Designing a nanobody against a DUF5615 domain-containing protein

The target is a DUF5615 domain-containing protein from Marinilabiliales, possibly one domain of a longer chain.

Target sequence: MKFLADENLEYSIISFLRERDIDVIAVRDILKGVPDAEIINYAFQNNLIIITSDKDFGELTFRLRKPNHGIVLMRIAEDIPEEKADLLCKSLQKLGDKVMNKFVVVEKNSIRVRSIF

Starting nanobody: EVQLLESGGGLVQPGGSLRLSCAASGRIFSINAVGWFRQAPGKGREFVATILTSSGKAYYGDSVKGRFTISRDNSKNTAYLQMNSLRAEDTAVYYCAALGSVRTSSGRTIVREYWGQGTQVTVSS

In silico complex, binder last:
């Protein structure tokens, strides 16, 4: 599985994931300046699962019905990026392939999974 | 291995024009996006422009809108940055970046980030 991190995801989290062999493309680099609607379309065309802290991807998915292969929304209130990154990594490892085609909300004490249709 | 090579930089007077080129070499299955970034002395890296190959849509930084145009020649795996009405503030090293799909020896398609080495643009007043 390959992920695309949106521009709101902290770089330290991206680095933490890459150190654990999670294949992540960072929007803040090459796709900077590209609107979220084009980012979701790009992710769909390239079989990428989006990792974001921006709840607007929920609107793009459920109200605007933009095709995608999955969204992982981080709703973690921790101030320490390394703790947020560790929780995200453990959540992805626990879910495995179950993140495919799902809207996943990762919180400090829960993981919520919703089907995308 | 995929390499990006920038060219077309140089010295130009204010109000002048330059055209930068970014050529991709190596085994790329497809190029998905090409971007230009710049870094002036003592400054951080600034977004200049990105073009999406599937839609052909281009996006620009606020400081260059209306003056710069990004374009792409699909037949040559080459992207261009046409820079018009150049100002002293445009003096920087310009970097090309690409998001490309490559096919591994196992037949998998993977997406990778590629960066060029940069080309100097100097606008003297």
């Amino acid at each position: 599985m390959k992920f695309l991190a949106d521009e709101n995801l902290e770089y330290s989290i991206i680095s933490f994931l890459r150190e654990r062999d999670i294949d992540v493309i960072a929007v803040r680099d090459i796709l900077k300046g590209v609107p979220d609607a084009e980012i979701i379309n790009y992710a769909f065309q390239n079989n990428l699962i989006i990792i974001t802290s921006d709840k607007d991807f929920g609107e793009l998915t459920f109200r605007l019905r933009k095709p995608n292969h999955g969204i992982v929304l981080m709703r973690i209130a921790e101030d320490i990026p390394e703790e947020k990154a560790d929780l995200l990594c453990k959540s992805l490892q626990k879910l495995g392939d179950k993140v495919m085609n799902k809207f996943v909300v990762v919180e400090k004490n829960s993981i919520r999974v919703r089907s995308i249709f | 291995e995929v390499q990006l090579l920038e060219s077309g930089g140089g010295l130009v007077q204010p109000g002048g024009s330059l055209r930068l080129s970014c050529a991709a070499s190596g085994r790329i299955f497809s190029i998905n996006a090409v971007g230009w970034f710049r870094q002036a002395p003592g400054k951080g890296r600034e977004f200049v422009a990105t073009i999406l190959t599937s839609s052909g849509k281009a996006y620009y930084g606020d400081s260059v809108k209306g003056r710069f145009t990004i374009s792409r020649d699909n037949s040559k795996n080459t992207a261009y940055l046409q820079m018009n009405s150049l100002r002293a503030e445009d003096t920087a090293v310009y970097y090309c970046a690409a998001l490309g799909s490559v096919r591994t020896s196992s037949g998998r398609t993977i997406v990778r980030e590629y960066w060029g080495q940069g080309t100097q643009v100097t606008v003297s007043s």

The site centres on the target's loop from Asp29 to Pro35, with Ile25, Arg18, Glu38 and Tyr42 around it. Numbering runs sequentially along each chain, following no antibody scheme, and every replacement is in the binder. All structures and outcomes here are computed predictions, unverified by experiment.

1. Is Asn32Trp/Arg112Thr predicted to bind better, worse or the same as the starting design? Result: Better, and it becomes the current lead. In CDR1, Asn32 rests only against the target's Tyr42. Trp32 also reaches Ile25, Asn46 and Leu48, and hydrogen-bonds to Tyr42 through backbone. A broad ring plausibly suits this largely nonpolar patch. Position 112 in CDR3 makes no lasting contact either way, but the pose shifts, so neither replacement can take sole credit.

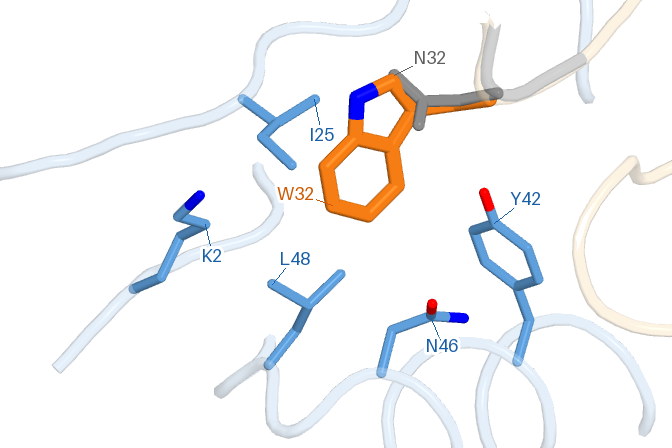
Asn32Trp by the target's Ile25, Tyr42, Asn46 and Leu48, with the old binder overlaid on the new pose (old side chain gray, new orange, target residues blue). The close-ups each come from a single predicted structure, whose polar contacts are dashed; the discussion ignores those that don't recur across predictions.

2. Is predicted binding diminished in the Ala33Asp/Leu52Ile mutant? Result: Yes, diminished, so the lead stands. Asp33 trades alanine's contact with the target's Ile30 for a hydrogen bond to Tyr42. In CDR2, Ile52 keeps leucine's contact with Tyr42 and adds the target's Val34. However, the binder's Trp32 loses Ile25 and Asn46, and the lost packing may outweigh the gains.

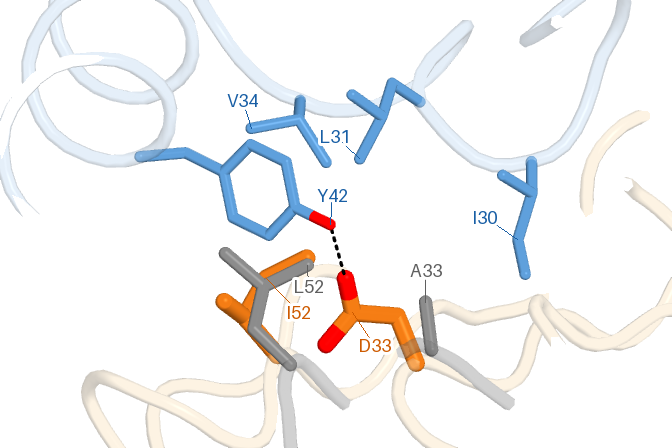
Ala33Asp/Leu52Ile near the target's Ile30, Val34 and Tyr42.

3. Would Leu52Tyr/Ser54Asn make the binder better? Result: Probably not; it looks far worse. In the lead, Leu52 lies against the target's Tyr42 and Ser54 hydrogen-bonds to its Asn46. The mutant has no reliable pose, so crowding by the tyrosine is only a guess.

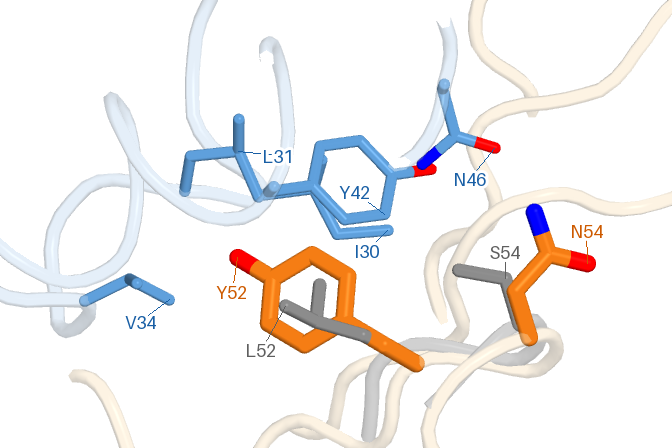
Leu52Tyr/Ser54Asn overlaid on the earlier pose, near the target's Tyr42 and Asn46.

4. Would Gly35Met/Leu52Thr be expected to raise or lower binding relative to the current lead? Result: Lower it greatly, most likely. Gly35 in CDR1 only grazes the target's Ile30. Methionine adds bulk there, while threonine offers Tyr42 less nonpolar surface than leucine does. No convincing complex emerges, and either could be responsible.

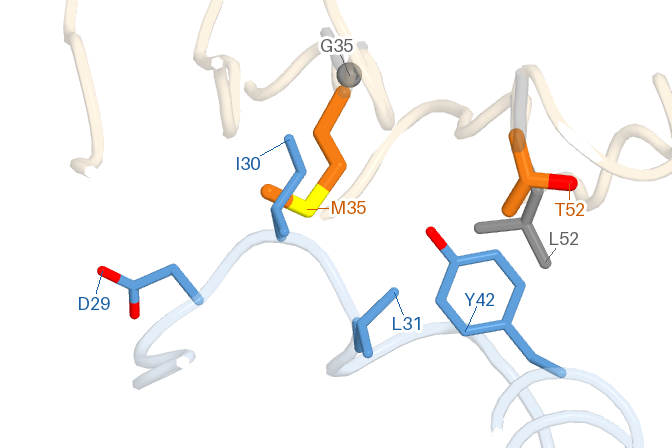
Gly35Met/Leu52Thr overlaid on the earlier pose, near the target's Ile30 and Tyr42.

5. Is Trp32Tyr/Thr112Ala modelled as better, worse or the same as the current lead? Result: Far worse, with no dependable pose. Thr112 has no stable contact to lose, which casts suspicion on position 32. Tyrosine's smaller ring may not span the target's Ile25, Tyr42, Asn46 and Leu48 as tryptophan's does.

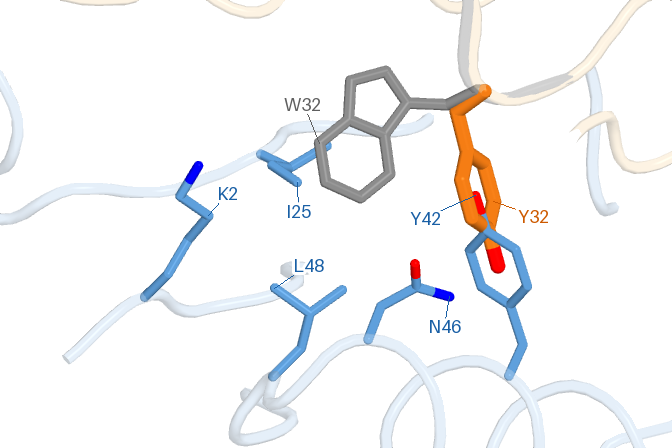
Trp32Tyr overlaid on the earlier pose, near the target's Ile25, Tyr42, Asn46 and Leu48.

6. Is computed binding diminished in Ser54His/Tyr59Arg? Result: Yes, severely, and the mutant's placement is uncertain. Tyr59 in CDR2 covers the target's Val34 and Pro35 and hydrogen-bonds to Glu38. Arginine could pair with that glutamate but lacks the aromatic ring. Ser54's bond to the target's Asn46 is also at stake, so the cause remains open.

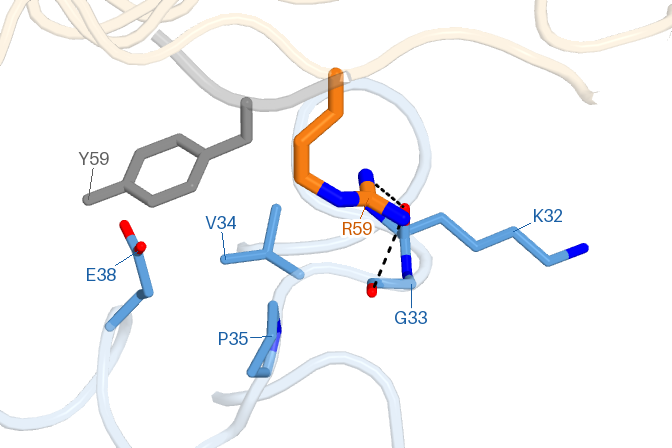
Tyr59Arg near the target's Val34, Pro35 and Glu38.

7. Would Gly35Val/Ala98Ile improve the binder? Result: Probably not; it looks much worse. Gly35 and CDR3's Ala98 each just brush the target's Ile30. Two branched side chains may overfill this region, though there is no trustworthy pose to show it.

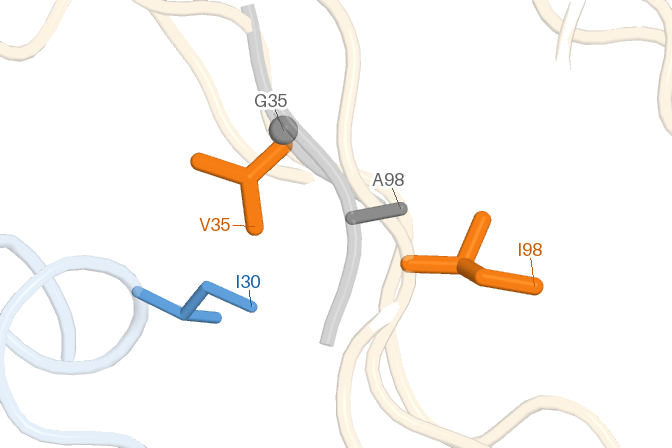
Gly35Val/Ala98Ile near the target's Ile30.

8. Should Gly35Asp/Tyr59Leu raise or lower predicted binding? Result: Lower it sharply, most likely, and the mutant finds no clear pose. Aspartate would put a charge near the target's nonpolar Ile30, and leucine cannot reproduce tyrosine's hydrogen bond to Glu38. Both are plausible costs.

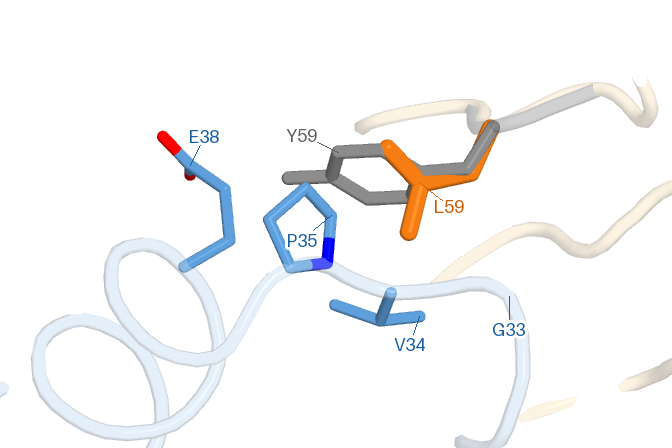
Tyr59Leu overlaid on the earlier pose, near the target's Val34, Pro35 and Glu38.

9. Is Ala98Trp/Gly100Ala predicted to be better, worse or the same as the current lead? Result: Better, and both replacements carry forward. Trp98 skims the target's Ile30 just as alanine does, and position 100 has no persistent contact, so their own contacts do not explain the gain. They may instead steady CDR3. Elsewhere, the binder's Arg45 gains a salt bridge to the target's Asp29, while Thr50 meets Val34 and Ala97 meets Ile30.

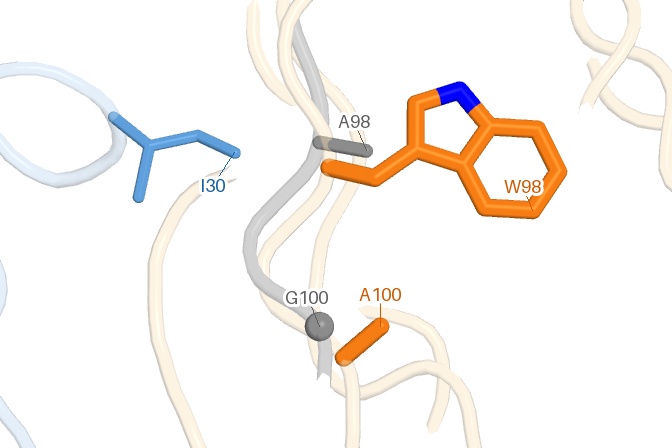
Ala98Trp/Gly100Ala near the target's Ile30.

10. Is predicted binding diminished in Ser54Leu/Glu113Gly? Result: Yes, greatly. Glu113 in CDR3 hydrogen-bonds to the backbone of the target's Arg28, Asp29 and Ile30, despite sharing Asp29's charge. Glycine gives up all three bonds, and the binder's Arg45 loses its salt bridge. Leu54 makes firmer contact with the target's Gln45 than serine does, so the missing glutamate is the likelier cause.

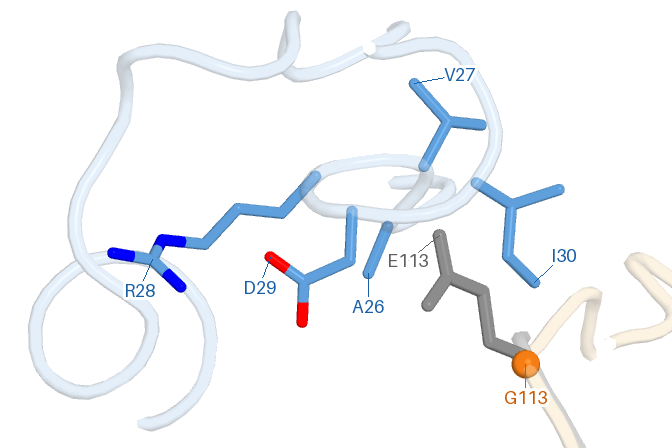
Glu113Gly beside the target's Arg28, Asp29 and Ile30.

11. Would Gly35Lys/Ser54Asp make the binder better? Result: Probably not; it looks far worse and has no credible pose. Lysine brings length and charge near the target's Ile30. Aspartate adds charge where Ser54 lightly touches the target's Tyr42 and Gln45. Their effects cannot be separated.

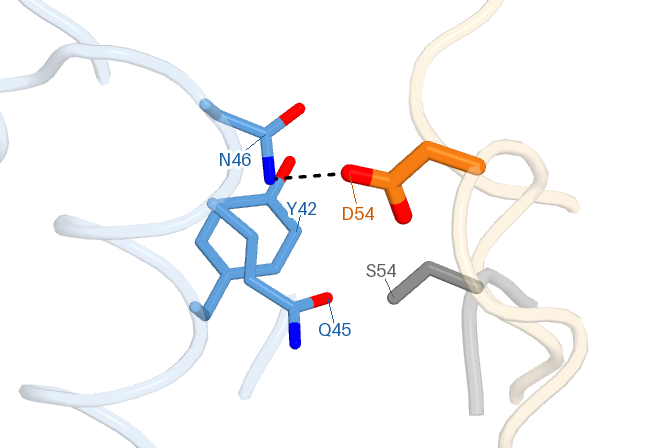
Ser54Asp near the target's Tyr42, Gln45 and Asn46.

12. Would Gly35Leu alone be expected to raise or lower binding? Result: Lower it greatly, most likely. Leucine seems a natural partner for the target's Ile30, yet this single replacement leaves no well-defined pose. Every mutant at position 35 so far, charged or nonpolar, fares badly, suggesting that the interface or the nanobody's fold needs glycine's small size.

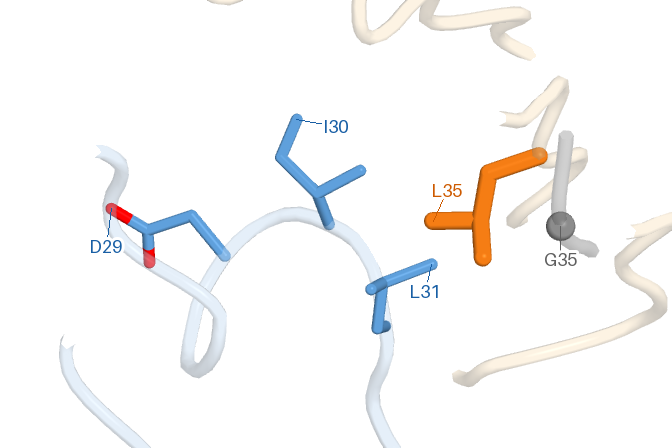
Gly35Leu near the target's Asp29, Ile30 and Leu31.

13. Is Val111Ala modelled as better, worse or the same as the current lead? Result: Better, making it the new lead. This CDR3 residue keeps its backbone hydrogen bond to the target's Arg18 and its contact with Ile25, and gains a backbone-to-backbone bond with Ala26. The smaller side chain probably lets the loop approach the target's strand more closely. Meanwhile, the binder's Trp32 trades packing against Tyr42 for the target's Lys2.

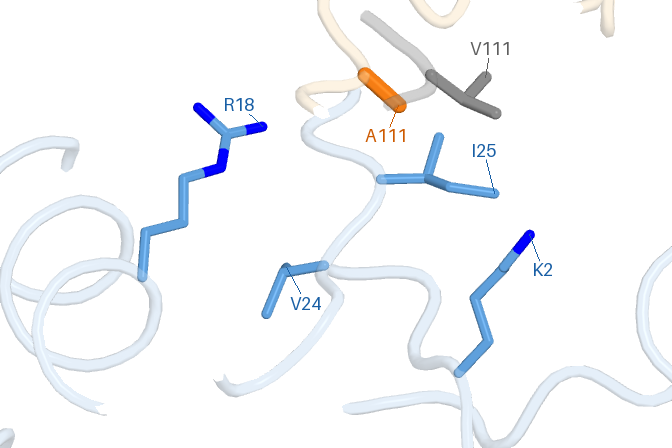
Val111Ala near the target's Arg18, Val24 and Ile25.

14. Is computed binding diminished in Tyr59Asp/Ala111Ile? Result: Yes, drastically, with no reliable placement. Asp59 removes the ring from the target's Val34 and Pro35 and would set a like charge near Glu38. Ile111 returns bulk to where alanine bonds with the target's Ala26. Either could account for the drop.

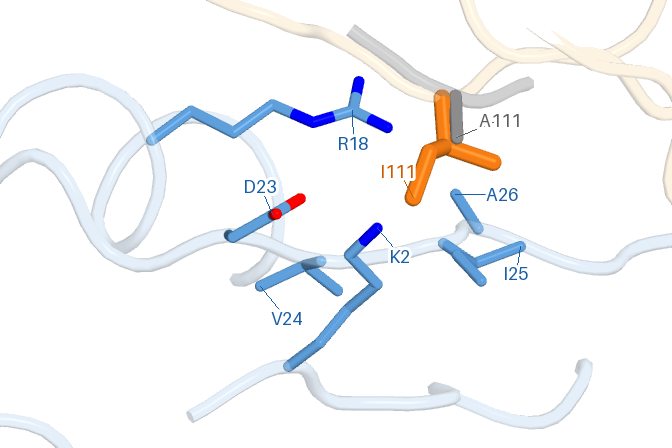
Ala111Ile overlaid on the earlier pose, near the target's Arg18, Ile25 and Ala26.

15. Would Ser54Arg/Thr104Asp make the binder better? Result: Probably, yes, and both replacements are kept. Arg54 retains serine's backbone hydrogen bond to the target's Tyr42 and gives up the bond to Asn46, instead laying its long side chain against both. Position 104 in CDR3 stays without a regular contact. The added packing may help, although Arg54 is not tested alone.

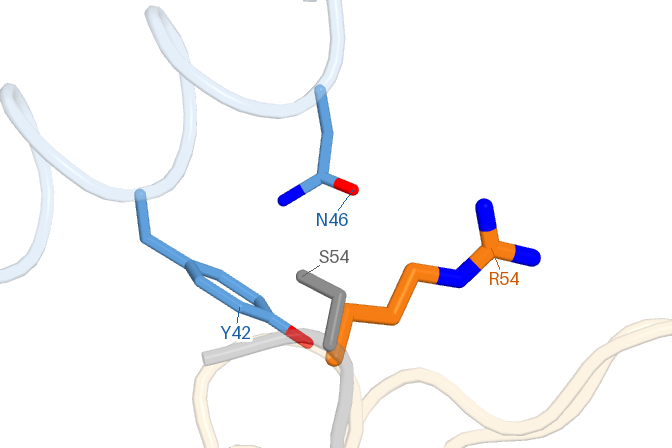
Ser54Arg beside the target's Tyr42 and Asn46.

The best design overall is this last mutant, which carries Asn32Trp/Ser54Arg/Ala98Trp/Gly100Ala/Thr104Asp/Val111Ala/Arg112Thr. It is predicted to bind far better than the starting nanobody, with a confidently modelled interface.

Final sequence: EVQLLESGGGLVQPGGSLRLSCAASGRIFSIWAVGWFRQAPGKGREFVATILTRSGKAYYGDSVKGRFTISRDNSKNTAYLQMNSLRAEDTAVYYCAWLASVRDSSGRTIATEYWGQGTQVTVSS

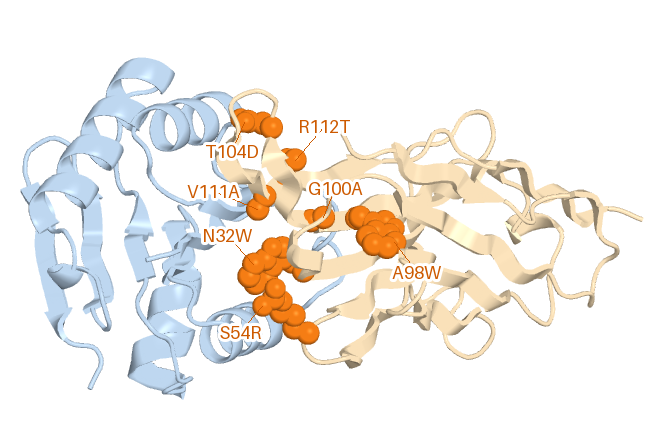
The final complex, with the target pale blue, the binder pale orange and side chains that differ from the start as orange spheres.

What does this target want? The predictions favor nonpolar cover for its Ile30, supplied by the binder's Ala33, Phe37, Ala97 and Leu99. The same target loop takes backbone hydrogen bonds from the binder's Glu113 and Thr50, and a salt bridge from Arg45 to its Asp29.

Around that centre, they favor tryptophan at binder position 32 against the target's Ile25, Asn46 and Leu48, and Tyr59 over its Val34 and Pro35, bonding to Glu38 alongside the binder's Lys57. Leu52 and Arg54 cover the target's Tyr42, and a small residue at 111 allows backbone pairing with its Ala26.

The predictions most clearly discourage adding a side chain at binder position 35. Replacing Trp32, Leu52, Tyr59 or Glu113, or introducing Asp33 or Ile111, also looks unfavorable, though that evidence comes only from paired replacements.